# Side-chain changes in a nanobody modelled against a CheY-like receiver domain

The starting design was a 126-residue nanobody (VHH) whose three CDR loops lay against helices and neighbouring loops of a CheY chemotaxis protein, or CheY-like receiver domain, from Pseudomonadota. Every structure and every effect on binding described here came from computation, not from experiment.

Target sequence: MASPAKALNGLRILVVEDNFLAAEVIRVVLEDNGYTVVGPVGRVDDGVRLAEAEALDGAVLDVNLNGDRCFPIAETLRGRGVPFMFLTGYDSSSIPAELRDTQRLGKPILEQQLIDAIGDLLAG

Starting nanobody: QVQLQESGGGLVMTGGSLRLSCAVSGRTTRFLITAWFRQAPGKEREFVSGMIINGRSTYSADSVKDRFTISRDKTKNTVYLQMNSLKPEDTAVYYCAAEVAFRYRTIDDPEEYDYWGQGTQVTVSS

The predicted pose of the binder on its target:
């Protein structure tokens, strides 16, 4: 079923990613698979603003946002009951204990892996 | 297995136009990024133009912006580079490149790309 923003279909997925090319790749992959993308945005404060204000069905968060961590955004989403996953190419030792069960997708990004991960996220 | 083959190069006068083609065979998944690079004698390979997922977004180097256009023909599984207002400094071997796994490099970094063609020569005479 379409998300409200698409008026016909598409669940709403927040994308937070500071790398412009990565954000574009993720956005186009999600849109081609019927999702509505909220964002993309690259800054923690913008991510928190959208996580507080928007109707969301899920989120994709790069852990490292130009030297800042995405965890304030993740906490906002958790408080709202919005499922989310991390994009990471790094050791997860810096992830707070309460977020260590969060679904993760490794880099480099393959299209089918992203789509499968989002499907798993939203099914749970 | 994936193969890329360029064609359409040749000799052209300053101010002229050429259309390069990159035929793709053997592919089982779509490319996330397809790009053209060029290499003049004695120079490093440099980015010319690229597109994300069959033309959803396109990018070009400043030196060719407004003169070169990257595009795709879905029916022929072919990527094009339309080159207008050619200058002698555009003389180079032109390569097409493609990738299926995004590595968080920049679009102009040759190491982002999985697959490369053999190249086609473009010579612009004054």

Residues are numbered sequentially along each chain, not by an antibody scheme. In CDR1, the nanobody's Arg30 formed salt bridges with target Asp32 and Glu111, while its Leu32 and Ile33 rested on target Val25 and Leu21. CDR2 covered the target helix from Phe20 to Asp32. CDR3 reached the target loop spanning Lys107 to Leu110, where the nanobody's Phe102 made a backbone-to-backbone hydrogen bond with Ile109.

Each candidate was made from, and compared with, the best design so far, called the parent. All changes were in the nanobody.

## 1. Tyrosine 104 to aspartate

Tyr104 in CDR3 hydrogen-bonded to target Glu17 and also lay against Asn19, Ala22, Lys107 and Ile109. Replacing it with aspartate was predicted to stabilize the complex, and this candidate became the parent. Asp104 formed a salt bridge with target Lys107 and a backbone hydrogen bond to Asn19, although it sat near the like charges of Glu17 and Asp62. A small polar side chain probably suited this charged site better than a bulky ring.

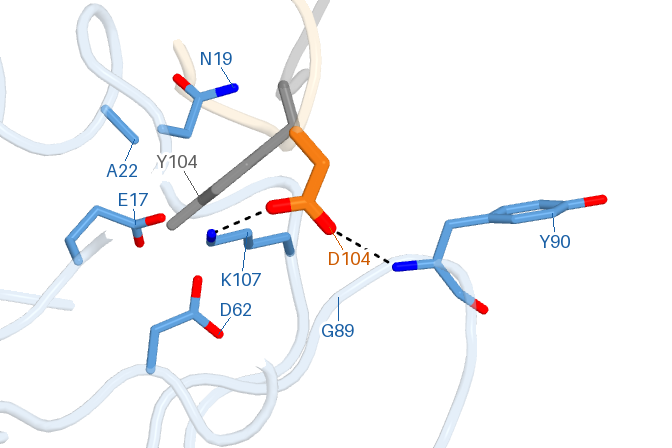
Tyrosine 104 (gray) to aspartate (orange), with target residues in blue, including Glu17, Asn19, Asp62 and Lys107. Each close-up shows one of several predicted models, with close polar atoms joined by dashes; only those that persist from model to model count as bonds in the text.

## 2. Isoleucine 33 to tyrosine

Ile33 in CDR1 rested on target Leu21. With tyrosine there, the candidate scored level with the parent, which was retained. The ring reached target Val25 as well as Leu21, so the position appeared to have room for a larger residue without profiting from it.

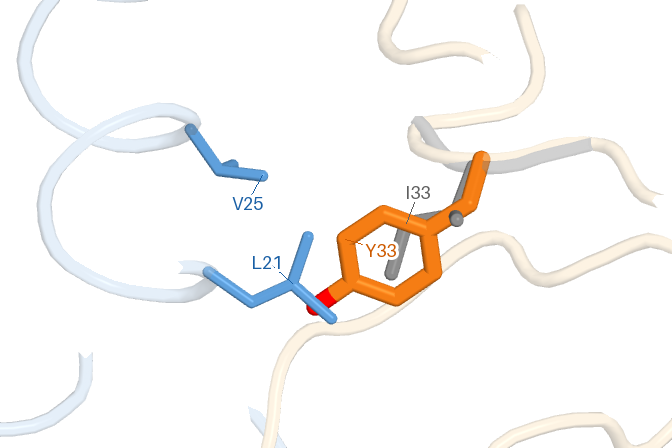
Isoleucine 33 to tyrosine, beside target Leu21 and Val25.

## 3. Isoleucine 53 to glutamate and phenylalanine 102 to isoleucine

Ile53 in CDR2 touched target Val28. Phe102 in CDR3 sat in a hydrophobic pocket formed by target Ala22, Val25, Ile26, Leu87, Ile109 and Leu114. The double change scored above the parent, and both substitutions were carried forward.

Glu53 made no persistent target contact. Ile102 no longer reached Leu87 or Leu114, but kept the other pocket contacts and the backbone bond to Ile109. A compact branched residue may have seated the loop more comfortably, but the gain could not be assigned to either change.

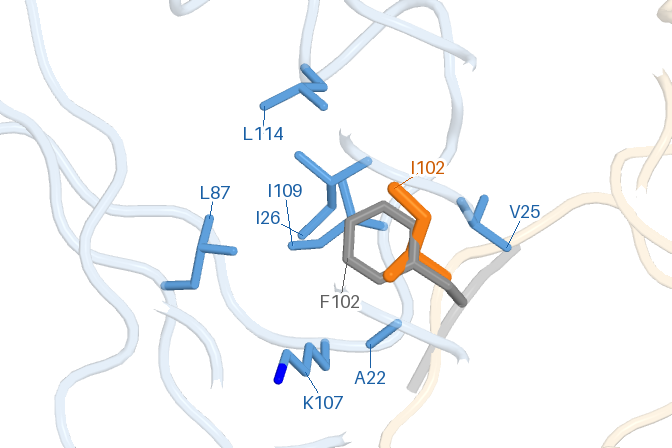
Phenylalanine 102 to isoleucine, among target Ala22, Val25, Ile26, Leu87, Ile109 and Leu114.

## 4. Leucine 32 to tryptophan and isoleucine 107 to tyrosine

The nanobody's Leu32 lay against target Val25 and Glu111, and its Ile107 against target Leu21. Introducing both aromatic residues was predicted to destabilize the complex greatly, and neither was kept. Trp32 added contacts with target Val28 and Val29, but Tyr107 only grazed Leu21, and the nanobody's Arg30, Ile33 and Asn54 each lost a packing contact. The extra bulk may have displaced neighbouring side chains.

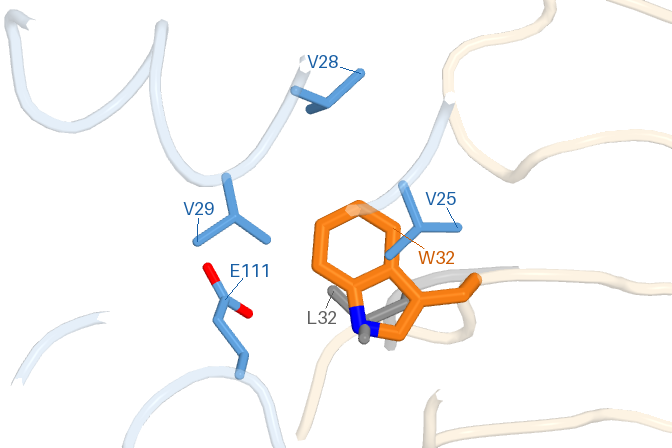
Leucine 32 to tryptophan, with target Val25, Val28, Val29 and Glu111.

## 5. Arginine 30 to serine and isoleucine 52 to threonine

Arg30 paired with target Asp32 and Glu111, while Ile52 in CDR2 covered target Leu21, Glu24, Val25 and Val28. This candidate scored below the parent and was set aside. Ser30 lost both salt bridges, and Thr52 retained only Val28. Either loss could have outweighed a new hydrogen bond from the nanobody's Ser57 to target Glu24.

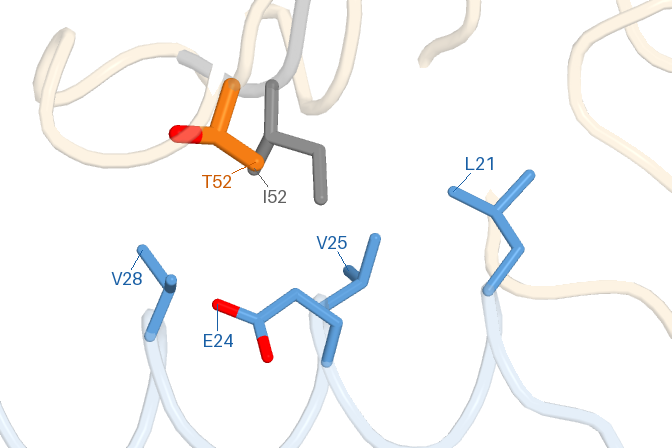
Isoleucine 52 to threonine, with target Leu21, Glu24, Val25 and Val28.

## 6. Arginine 30 to lysine

Arg30, with its two acidic partners on the target, was next changed alone to another positive residue. Lysine was predicted to destabilize the complex, so arginine stayed. Lys30 kept the salt bridge to target Glu111 but not the one to Asp32. Charge alone seemed insufficient, perhaps because arginine's broad guanidinium group could span two carboxylates more readily than lysine's single amine.

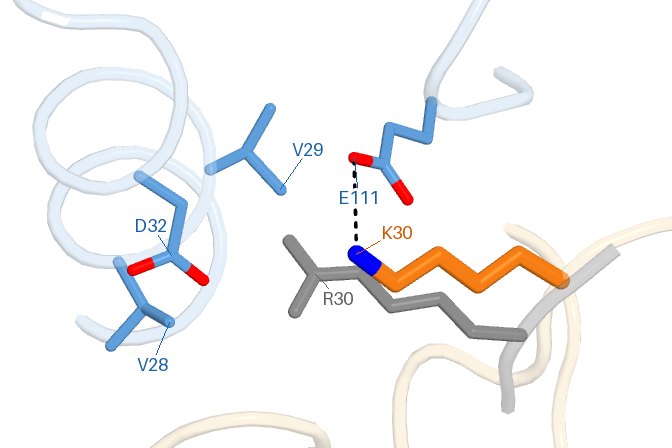
Arginine 30 to lysine, near target Asp32 and Glu111.

## 7. Arginine 30 to lysine and isoleucine 102 to glycine

The same lysine was combined with glycine in place of Ile102, which contacted target Ala22, Val25, Ile26 and Ile109. The pair scored far below the parent and was discarded. No reliable binding arrangement emerged, so new contacts could not be described. Because lysine alone had cost less, emptying the hydrophobic pocket and loosening the CDR3 backbone probably added to the loss.

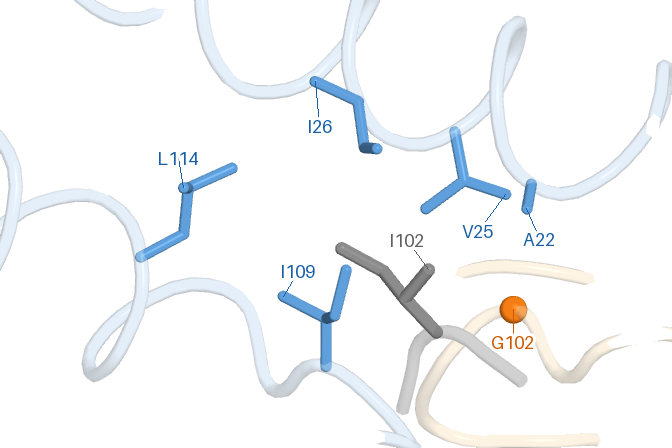
Isoleucine 102 to glycine, with target Ala22, Val25, Ile26, Ile109 and Leu114.

## 8. Isoleucine 102 to leucine

Ile102, in the pocket between the target helix and Ile109, was exchanged for its isomer. The prediction was a less stable complex, and isoleucine remained. Leu102 touched the same four target residues and preserved the backbone bond, so its contacts did not explain the result. Isoleucine's branch close to the backbone may have given a better fit or a more favourable loop shape.

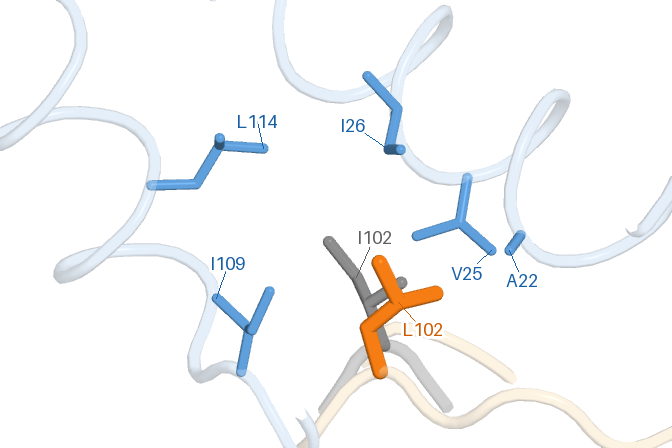
Isoleucine 102 to leucine, with target Ala22, Val25, Ile26 and Ile109.

## 9. Isoleucine 52 to tryptophan and arginine 56 to tryptophan

Ile52 lay across the target helix from Leu21 to Val28. Arg56, also in CDR2, formed a salt bridge with target Glu31 while sitting near the like charge of Arg27. With two tryptophans, the candidate scored far below the parent, which stood.

Trp52 gained target Phe20 and lost Val28, while the nanobody's Tyr59 lost its own contact with Phe20. Trp56 found no lasting partner. Crowding and the missing salt bridge were both plausible causes.

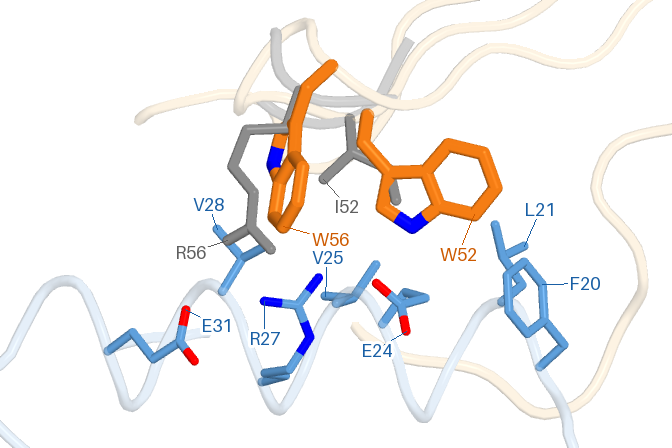
Isoleucine 52 to tryptophan and arginine 56 to tryptophan, with target Phe20, Leu21, Glu24, Val25, Arg27, Val28 and Glu31.

## 10. Alanine 101 to valine

Ala101 in CDR3 rested on target Pro108. Valine was predicted to destabilize the complex and was not adopted, even though it touched target Ile109 and Leu110 as well as Pro108. Next to the backbone bond made by nanobody residue 102, a larger side chain may have hindered the loop's close approach.

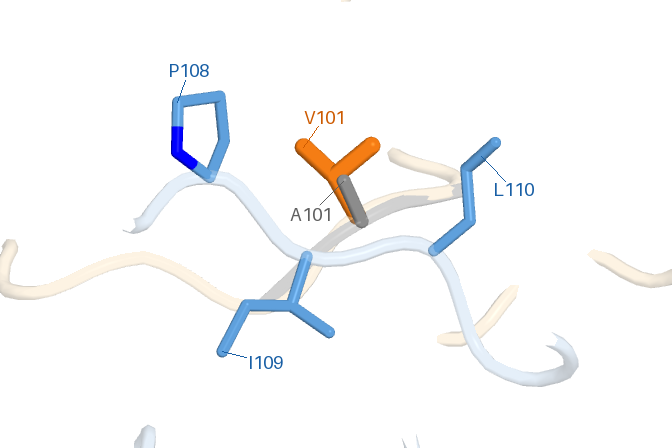
Alanine 101 to valine, against target Pro108, Ile109 and Leu110.

## 11. Aspartate 104 to serine

Asp104 paired with target Lys107, close to the acidic Glu17 and Asp62. Serine left the predicted stability essentially unchanged, and the parent kept aspartate. Ser104 hydrogen-bonded to target Lys107 and, through the backbone, to Asn19. Relief from repulsion may have offset the lost salt bridge, suggesting that small size and polarity mattered more here than negative charge.

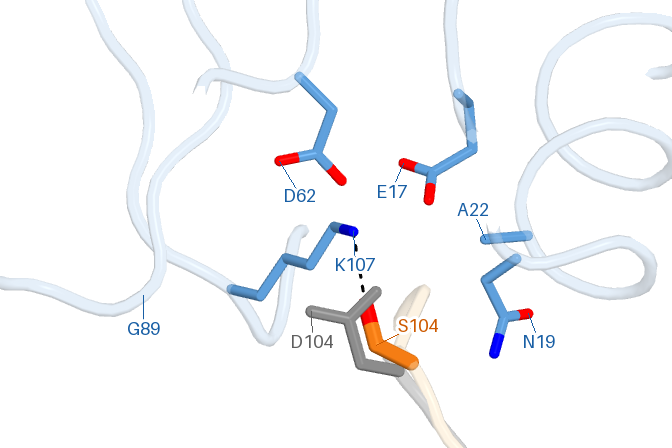
Aspartate 104 to serine, with target Glu17, Asn19, Asp62 and Lys107.

## 12. Leucine 32 to arginine and arginine 103 to serine

Leu32 contacted target Val25 and Glu111, and Arg103 in CDR3 leaned on target Pro108. Together the changes were predicted to destabilize the complex severely, and both were dropped. The nanobody's Arg32 formed salt bridges with target Asp32 and Glu111, whereas Ser103 only brushed the target. Arg32 may have competed with Arg30 for the same acids while placing charge beside valines, though the loss of packing at position 103 could also have contributed.

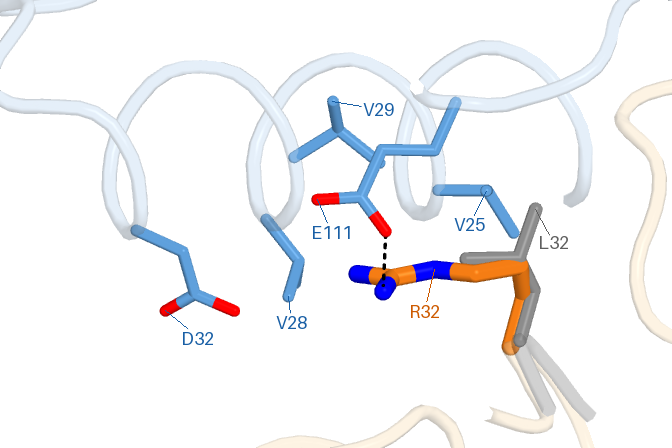
Leucine 32 to arginine, with target Val25, Val29, Asp32 and Glu111.

## 13. Valine 100 to alanine

Val100 in CDR3 made only glancing contact with target Ile109, Leu110 and Glu111. The alanine candidate scored above the parent and replaced it. Ala100 was just as peripheral, but the nanobody's Leu32 now reached target Val29, and its Asn54 shifted from target Val28 to a hydrogen bond with Asp32. The benefit was probably indirect, with the smaller residue letting neighbouring loops settle differently.

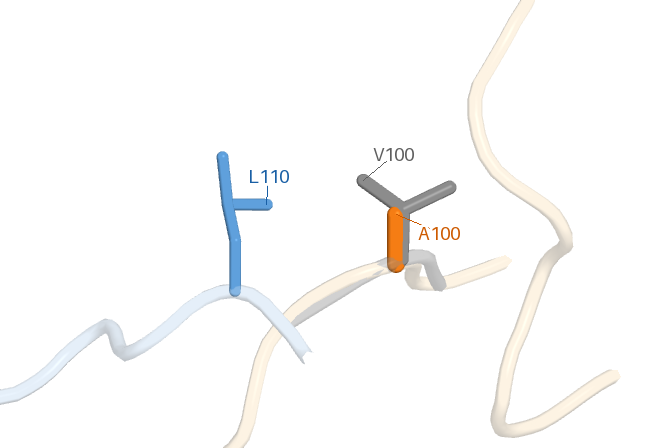
Valine 100 to alanine, near target Leu110.

## 14. Arginine 103 to lysine

Arg103 packed against target Pro108 without forming a salt bridge. Lysine scored on a par with it, and the parent was unchanged. Lys103 kept the proline contact, which either long side chain could presumably supply.

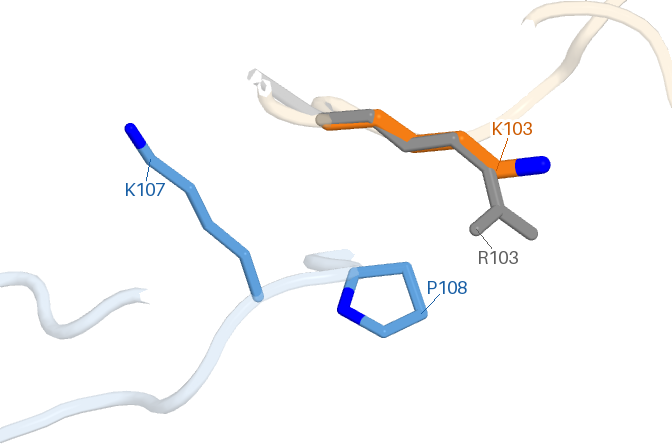
Arginine 103 to lysine, beside target Lys107 and Pro108.

## 15. Leucine 32 to phenylalanine and arginine 105 to proline

Leu32 now sat against target Val25, Val29 and Glu111, and Arg105 in CDR3 made a backbone hydrogen bond to target Asn19. A large destabilization was predicted for the pair, which was not carried forward.

Phe32 kept the same partners, and Pro105 retained a backbone bond to Asn19 while adding target Leu21. Elsewhere, the nanobody's Ile52 lost target Val25 and its Asn54 lost target Asp32. Either the ring's bulk or proline's rigidity could have disturbed the fit.

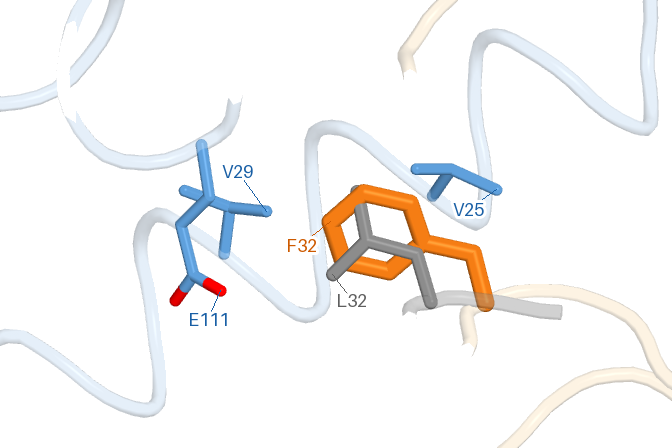
Leucine 32 to phenylalanine, with target Val25, Val29 and Glu111.

## 16. Leucine 32 to glutamine

Leu32, lying on the two target valines and Glu111, was changed alone to a polar residue of similar size. The candidate scored below the parent, and leucine was retained. Gln32 hydrogen-bonded to target Glu111 and still touched Val25, but lost Val29. The new bond apparently did not repay the loss of hydrophobic packing.

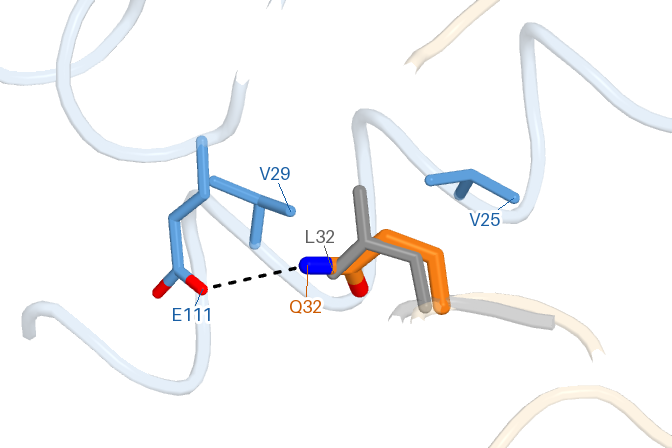
Leucine 32 to glutamine, with target Val25, Val29 and Glu111.

## 17. Isoleucine 102 to leucine with alanine at position 100

In this parent, Ile102 packed against target Ala22 and Ile26 and kept its backbone bond to Ile109. Leucine scored far below it and was again rejected. Leu102 added packing with target Val25 and Ile109, while the nanobody's Leu32 lost target Val29 and its Asn54 no longer packed on target Asp32. Leucine's shape may have shifted the nanobody enough to undo contacts that had appeared with Ala100.

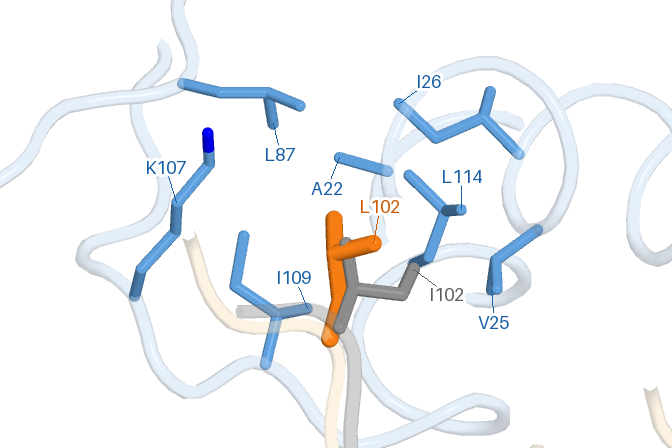
Isoleucine 102 to leucine, among target Ala22, Val25, Ile26, Leu87, Ile109 and Leu114.

## The resulting design

Candidate 13 was the best overall, scoring far above the starting design with a confidently predicted interface. It carried isoleucine 53 to glutamate, valine 100 to alanine, phenylalanine 102 to isoleucine and tyrosine 104 to aspartate.

Final nanobody: QVQLQESGGGLVMTGGSLRLSCAVSGRTTRFLITAWFRQAPGKEREFVSGMIENGRSTYSADSVKDRFTISRDKTKNTVYLQMNSLKPEDTAVYYCAAEAAIRDRTIDDPEEYDYWGQGTQVTVSS

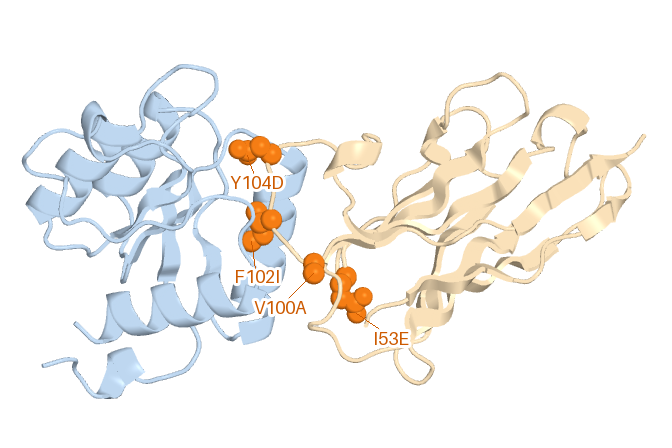
The final complex, with the target in pale blue, the nanobody in pale orange and side chains differing from the start as orange spheres.

## What the predictions favoured

The predictions favoured aliphatic side chains over the target's hydrophobic helix face. Nanobody Ile102 fitted beside target Ala22 and Ile26, with its backbone bonded to Ile109. Nanobody Leu32 covered target Val25 and Val29, and Ile52 covered Leu21, Val25 and Val28, although position 52 was never varied alone.

At the polar margins, they favoured arginine at nanobody position 30, bridging target Asp32 and Glu111, and a small polar residue, aspartate or serine, at 104 near target Asn19 and Lys107. Alanine was preferred to valine at both 100 and 101. Position 33 tolerated tyrosine, and 103 tolerated lysine.

The single changes to avoid were lysine at 30, glutamine at 32, valine at 101 and leucine at 102. Large residues at 32 or 52 and glycine at 102 also fared badly, though only in paired changes. Extra contacts often accompanied poorer predicted binding, so this target appeared to reward a close fit more than added bulk.